Shaping a minibinder against an SsgA family protein

The target is an SsgA family sporulation and cell division regulator from Bailinhaonella thermotolerans, possibly one domain of the full protein. Its binding site consists mostly of strands, where nonpolar side chains lie among charged ones, with a few loop residues and an arginine from a helix.

Target sequence: MPLLTAMPAWPVDDSGEDATLVMAWDVAQPAEVRLVLVNARGLARDWSVARHVLADVLDPDVAGPAGLDLVRAAISLIDDREWLRLELRRQDEREPVTVLVTADRVRLWLHETYDLLSQDAEQQAVGRAAERAMHALLSGGECA

Starting binder, 64 residues: MEELIKKIIEKAKKDYPDAPEGYYLIEEEDHLILYFELDGEYIIYILPVNGKDHKIKKVELKIN

Computed backbone of the complex, before any changes:
Amino acid sequence: MPLLTAMPAWPVDDSGEDATLVMAWDVAQPAEVRLVLVNARGLARDWSVARHVLADVLDPDVAGPAGLDLVRAAISLIDDREWLRLELRRQDEREPVTVLVTADRVRLWLHETYDLLSQDAEQQAVGRAAERAMHALLSGGECA
Amino acid sequence: MEELIKKIIEKAKKDYPDAPEGYYLIEEEDHLILYFELDGEYIIYILPVNGKDHKIKKVELKIN
Repeated sequence: MPLLTAMPAWPVDDSGEDATLVMAWDVAQPAEVRLVLVNARGLARDWSVARHVLADVLDPDVAGPAGLDLVRAAISLIDDREWLRLELRRQDEREPVTVLVTADRVRLWLHETYDLLSQDAEQQAVGRAAERAMHALLSGGECA
Repeated sequence: MEELIKKIIEKAKKDYPDAPEGYYLIEEEDHLILYFELDGEYIIYILPVNGKDHKIKKVELKIN
């Protein structure tokens, strides 16, 4: 069962047309956060980003731009308010979409996901899956 | 708020008359969210509650 939230999103390059960001996280895939951007016309597109990447960007002790390939994130301070700036790119699109969302809304929601499954528990689950894959590969690949 | 809750539920039932009875409703400051799982996807309805325009948006999110 996913943990879901929705919040207003403001496209940087398209003033006057508000969008909605939906965030989804499932304990079954704990390292991944799903981002769905719904524009004013109802067109929806989705991306995946590592949970720890968002957490690091939002951590005031770590803070800095982060992200790889299709999702980049950074904190922007605008009018004495912290915004999470999301640069969202799809492989089949020429230009990324950049939006702002309230950083504190995302922090609170991420905290809820970590209350359900800690970062240590996430890393252990990923490590166990990797060990199972390695053992299967070594068992099947011990030819000779 | 009660009128908007009825509106989002009625929209989902109109679109999916045979849908599971187990949907989830989330009330947030800016939005109502109704969602359920169907055929390997989450069907998500989003209704903005502030302002004049309460247009419901639909999202289909593939379950990985």

All structures and outcomes here are computed, and none is measured in an experiment. Each trial makes one replacement in the binder and is compared with the working design, the best one so far.

Trial 1. What does V59A, in the binder's fourth strand, do to the complex?

Prediction: Computed binding is essentially unchanged, and Val59 stays. Valine rests against the target's Val36 and Ala44, whereas alanine only grazes these and Val38. The binder's Lys57 also gains a hydrogen bond to the target's Thr20. Either valine's packing contributes little or the new bond makes up for it.

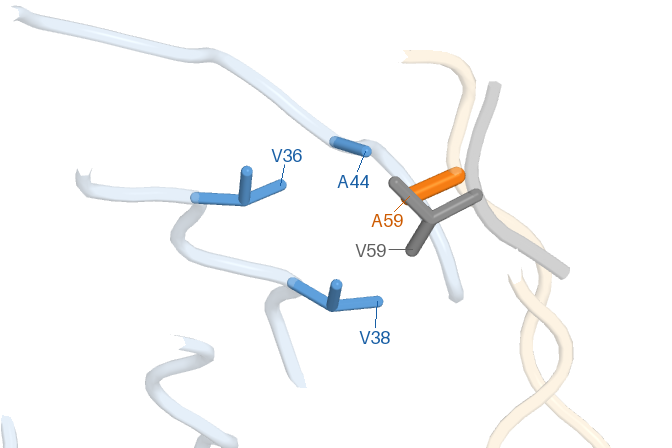
V59A beside the target's Val36, Val38 and Ala44, with the old side chain gray, the new one orange and target residues blue. Here and below, any dashes link polar atoms that lie close in one sampled model; the text follows the consensus of the predictions, so the two can differ.

Trial 2. How does L61F, farther along that strand, fare?

Prediction: It is expected to hurt greatly and is dropped. Leu61 lies against the target's Arg34, Val36 and Asp46. With phenylalanine, the binder cannot be placed reliably, so its new contacts are uncertain. A rigid ring may not fit where the smaller, branched leucine does.

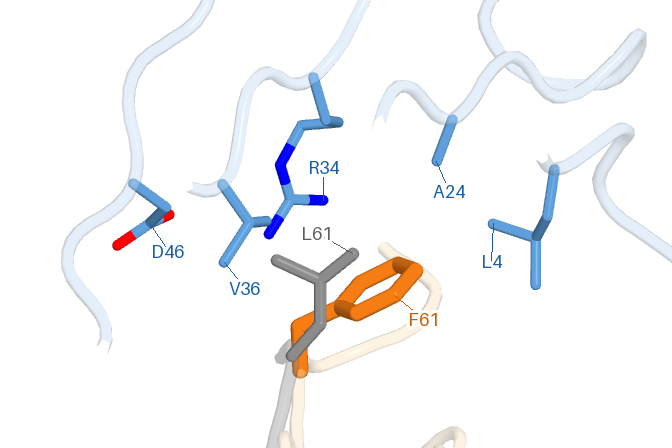
L61F with the target's Leu4, Ala24, Arg34, Val36 and Asp46.

Trial 3. What follows from L38K in the binder's second strand?

Prediction: Modelled binding stays about level, so Leu38 remains. Neither leucine nor lysine makes lasting contact with the target, which probably explains why the added charge matters so little.

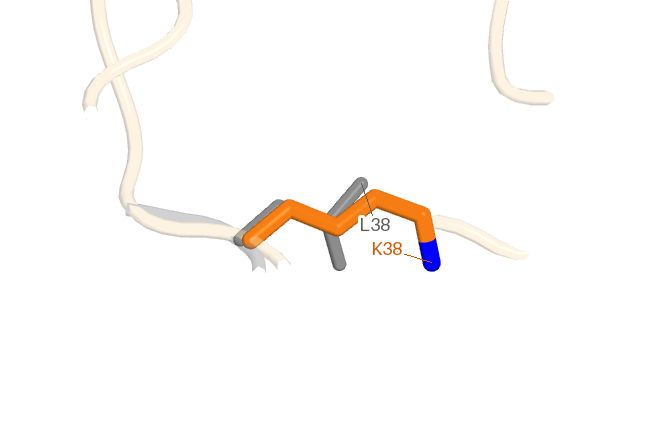
L38K, with no target residue near enough to be drawn.

Trial 4. What is the effect of K57H in the fourth strand?

Prediction: Predicted binding is improved, and His57 enters the working design. Lysine lies against the target's Val38, and histidine keeps that contact while adding Gly42. A flat ring may settle more readily against glycine's exposed backbone. Shedding a positive charge near the target's Arg41 could also contribute.

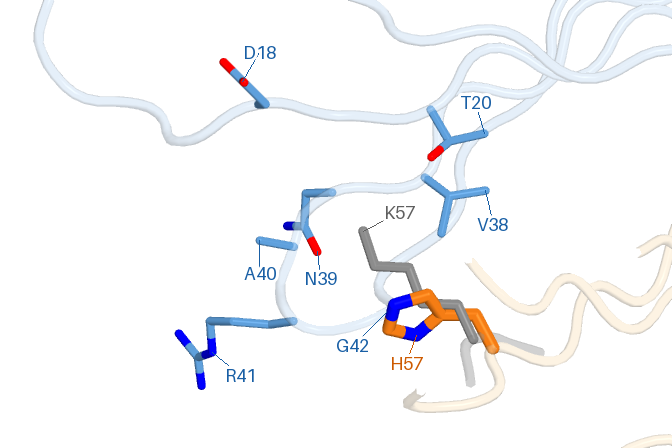
K57H near the target's Val38, Arg41 and Gly42.

Trial 5. What happens with L61Y?

Prediction: The replacement is predicted to destabilize the complex severely, and Leu61 stays. Tyrosine still touches the target's Arg34 but trades leucine's contacts with Val36 and Asp46 for Pro2 and Ala24. The binder's Tyr42 also loses its hydrogen bond to the target's Asp26. Together with phenylalanine, this suggests that a large ring here disturbs the surrounding fit.

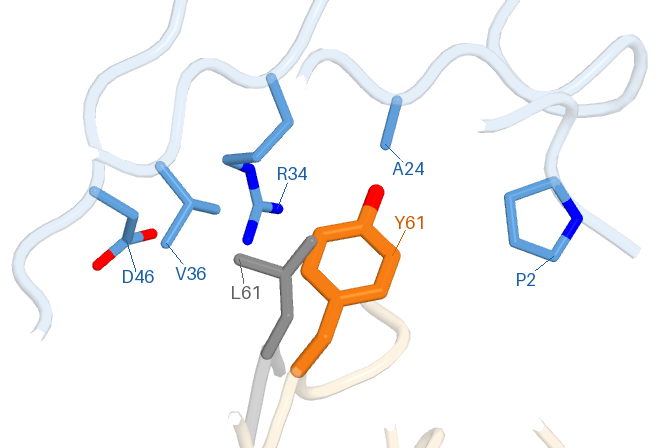
L61Y among the target's Pro2, Ala24, Arg34, Val36 and Asp46.

Trial 6. How does V59M compare with the working design?

Prediction: Predicted binding is reduced, so valine is retained. Methionine keeps the contact with the target's Val36, gives up Ala44 and reaches Val22 and Val38. Elsewhere, the binder's Ile46 and Asn64 gain contact with the target's Thr20 and Gln29, respectively. More contact need not mean a better fit: since alanine is tolerated, the long, flexible methionine may be too much for this space.

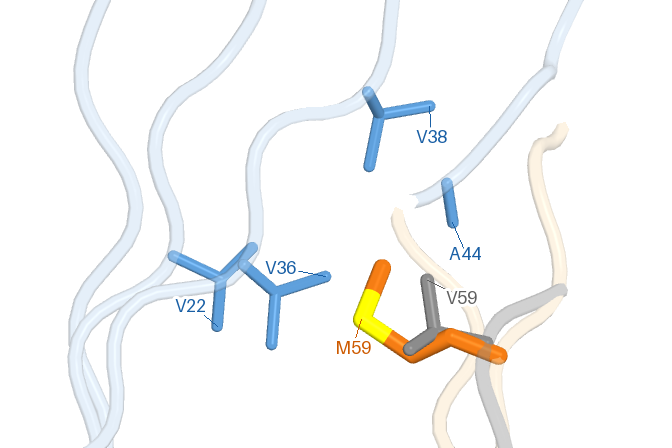
V59M with the target's Val22, Val36, Val38 and Ala44.

Trial 7. What comes of E28N, in the loop between the binder's first two strands?

Prediction: It is expected to help, and Asn28 is carried forward. Glutamate touches the target's Thr5 and forms hydrogen bonds to it and to the backbone of Ala6. The shorter, neutral asparagine keeps only the Ala6 bond, while the binder's neighbouring Glu29 gains packing and a salt bridge with the target's Arg105. Removing one of three consecutive acidic residues may let the loop meet that arginine more favorably.

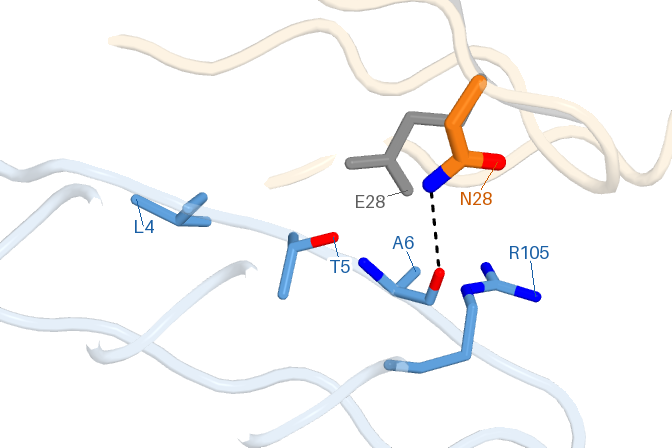
E28N beside the target's Leu4, Thr5, Ala6 and Arg105.

Trial 8. What does N28W do at the same position?

Prediction: Computed binding is sharply reduced, and asparagine stays. Tryptophan lies against the target's Arg105 but lacks the hydrogen bond to the Ala6 backbone that both glutamate and asparagine make. The binder's Glu29 also loses its packing and salt bridge with Arg105. The bulky ring appears to displace useful polar interactions.

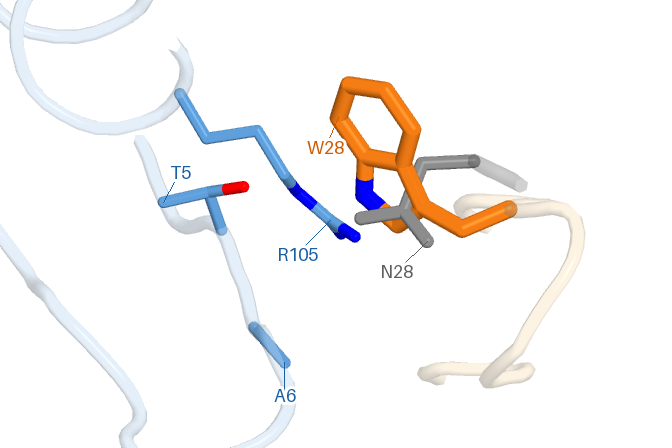
N28W with the target's Thr5, Ala6 and Arg105.

Trial 9. What is the result of Y35V in the second strand?

Prediction: Predicted binding is about unchanged, and Tyr35 remains. Tyrosine covers the target's Pro2 and Leu4 and hydrogen-bonds to the Pro2 backbone. Valine touches only Leu4, and the binder's Ile44 loses its own contact with that leucine. The contacts do not explain why these losses cost so little.

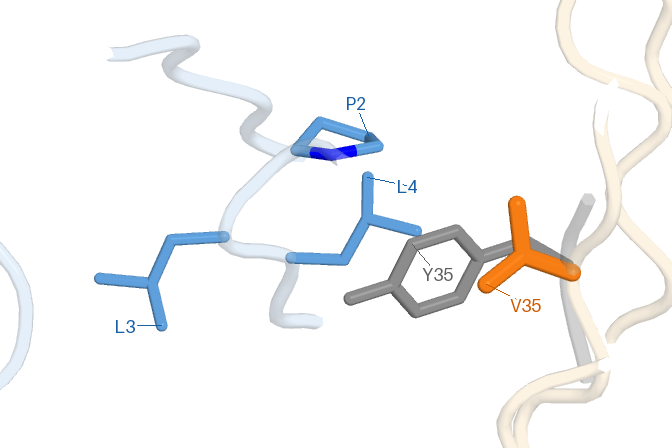
Y35V next to the target's Pro2, Leu3 and Leu4.

Trial 10. How does the complex respond to Y42M in the third strand?

Prediction: The replacement is predicted to destabilize it and is set aside. Tyr42 rests on the target's Pro2 and hydrogen-bonds to Asp26. Methionine contacts Pro2 and Leu4 but has no hydroxyl for that bond. The binder's Glu37 also ends up near the like-charged Asp26, and its Glu29 stops packing against the target's Arg105. Losing a polar partner for Asp26 is a plausible cause.

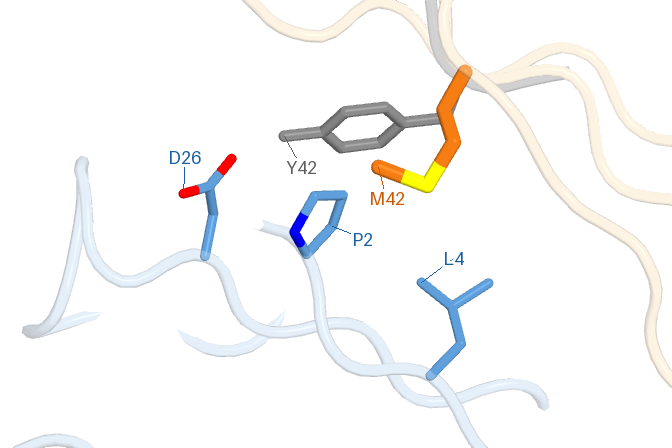
Y42M with the target's Pro2, Leu4 and Asp26.

Trial 11. What does I26V, in the first strand, bring?

Prediction: Modelled binding is improved, and Val26 joins the working design. Isoleucine sits against the target's Leu4, which valine, one carbon smaller, only brushes. The binder's Tyr24 shifts from the target's Met1 to Pro2, and the binder's Glu29 loses its packing against Arg105. The smaller side chain may let nearby residues settle, but the contacts give no clear reason for the gain.

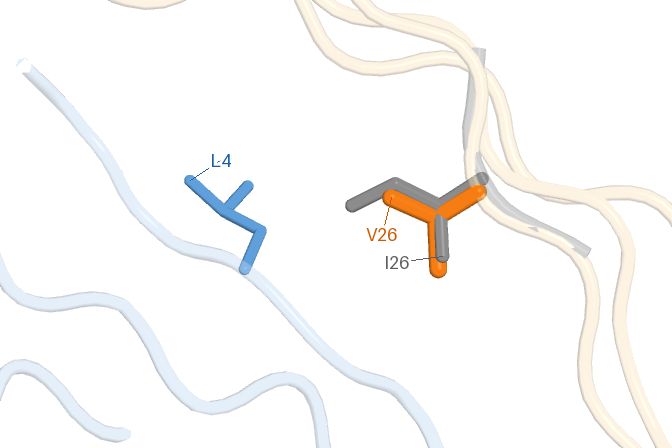
I26V beside the target's Leu4.

Trial 12. What happens with E29Q in the loop?

Prediction: Expected binding hardly moves, so Glu29 is kept. Its salt bridge to the target's Arg105 gives way to simple packing by the neutral glutamine. This charge seems dispensable, perhaps because the binder still has Asp30 to pair with the arginine.

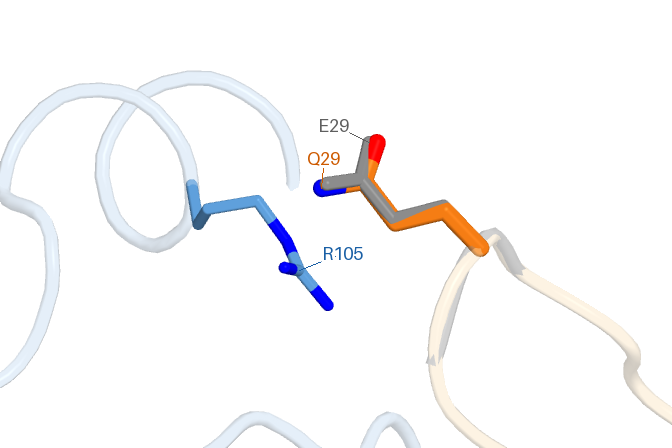
E29Q beside the target's Arg105.

Trial 13. How does Y42A fare?

Prediction: It is expected to hurt, and tyrosine stays. Tyr42 touches the target's Pro2 and Asp26 and hydrogen-bonds to the latter, while alanine makes no lasting contact. The binder's Tyr24 exchanges its Pro2 packing for a bond to that residue's backbone and contacts with the target's Met1 and Leu4. The binder's Tyr35 loses its bond to Pro2, and Ile44 leaves Leu4. Alanine and methionine both lack tyrosine's ring and hydroxyl, so either feature, or both, may matter.

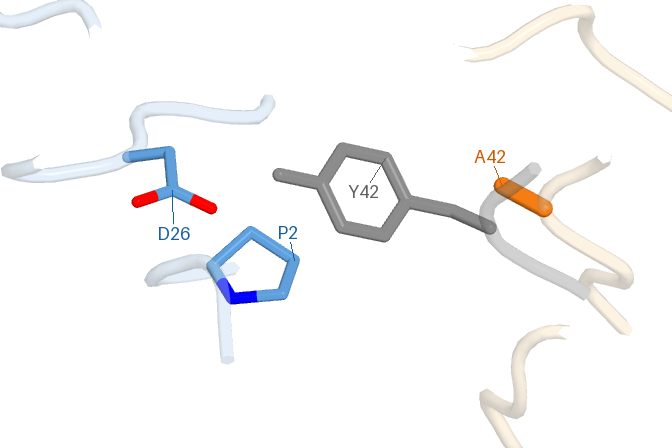
Y42A with the target's Pro2 and Asp26.

Trial 14. What is the outcome of D30S in the loop?

Prediction: Computed binding is much the same, and Asp30 remains. Serine keeps aspartate's contact with the target's Pro8 and makes a hydrogen bond to Arg105 in place of the salt bridge. The binder's Asn28 adds hydrogen bonds to the target's Thr5 and Arg105, and Glu29 regains packing on the arginine. These contacts may offset the missing charge.

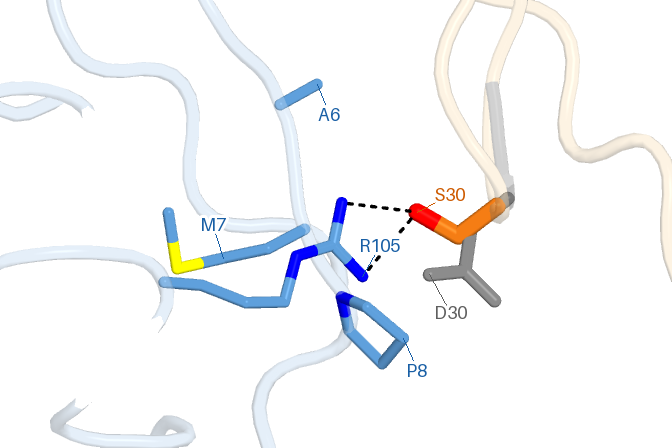
D30S near the target's Ala6, Met7, Pro8 and Arg105.

Trial 15. What does I63L, near the end of the binder, do?

Prediction: Predicted binding is reduced, so Ile63 is retained. Isoleucine lightly touches the target's Gln29 and Arg34, and leucine brushes only Arg34. So faint a difference does not readily explain the result.

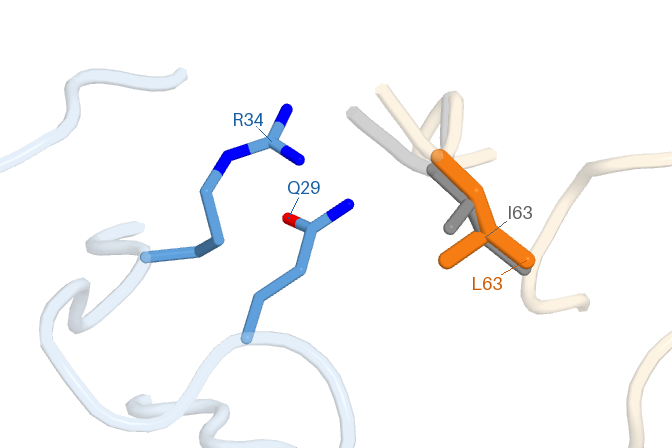
I63L with the target's Gln29 and Arg34.

Trial 16. How does H57F compare?

Prediction: Modelled binding is roughly unchanged, and histidine stays. Phenylalanine keeps histidine's contacts with the target's Val38 and Gly42 and adds Ala40. Their similar showing suggests that a flat, largely uncharged ring matters more here than histidine's polar nitrogens.

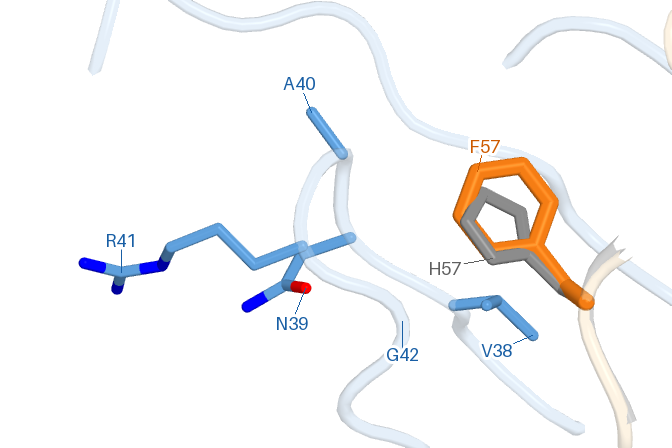
H57F near the target's Val38, Ala40 and Gly42.

Trial 17. What follows from E37V in the second strand?

Prediction: Predicted binding holds about steady, and Glu37 remains. Glutamate has no persistent contact with the target, and valine merely skims its Pro2. The position seems too peripheral for this replacement to matter.

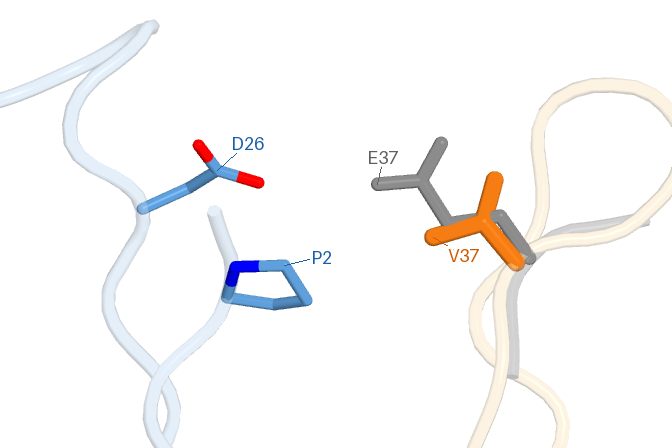
E37V with the target's Pro2 and Asp26.

The best design overall carries K57H, E28N and I26V. Its predicted binding is greatly improved over the start, and its interface is modelled with confidence.

Final binder: MEELIKKIIEKAKKDYPDAPEGYYLVENEDHLILYFELDGEYIIYILPVNGKDHKIHKVELKIN

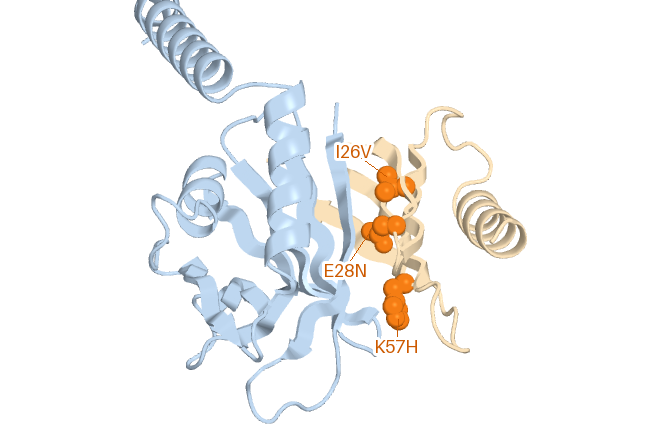
The final complex, with the target pale blue, the binder pale orange and side chains that differ from the start as orange spheres.

Against this target, the predictions favor closely fitting side chains over added bulk. In the binder's fourth strand, they favor leucine at 61 against the target's Arg34, Val36 and Asp46, a small nonpolar residue at 59 near Ala44, and histidine or phenylalanine at 57 over Val38 and Gly42. They also favor tyrosine at binder position 42, spanning the target's Pro2 and Asp26, valine at 26 beside Leu4, and isoleucine at 63.

In the binder's loop, the preference is for a compact polar residue, asparagine, at 28 to bond with the target's Ala6 backbone. Positions 29 and 30 meet the target's Arg105, and either can be neutral and polar while the other stays acidic. The binder's Tyr24, His31, Ile33, Ile44, Ile46 and Lys62 also contact the target but are untested, while positions 35, 37 and 38 tolerate the replacements tried. The predictions argue most strongly against large rings at 28 and 61, and also against methionine at 59, leucine at 63, and methionine or alanine at 42.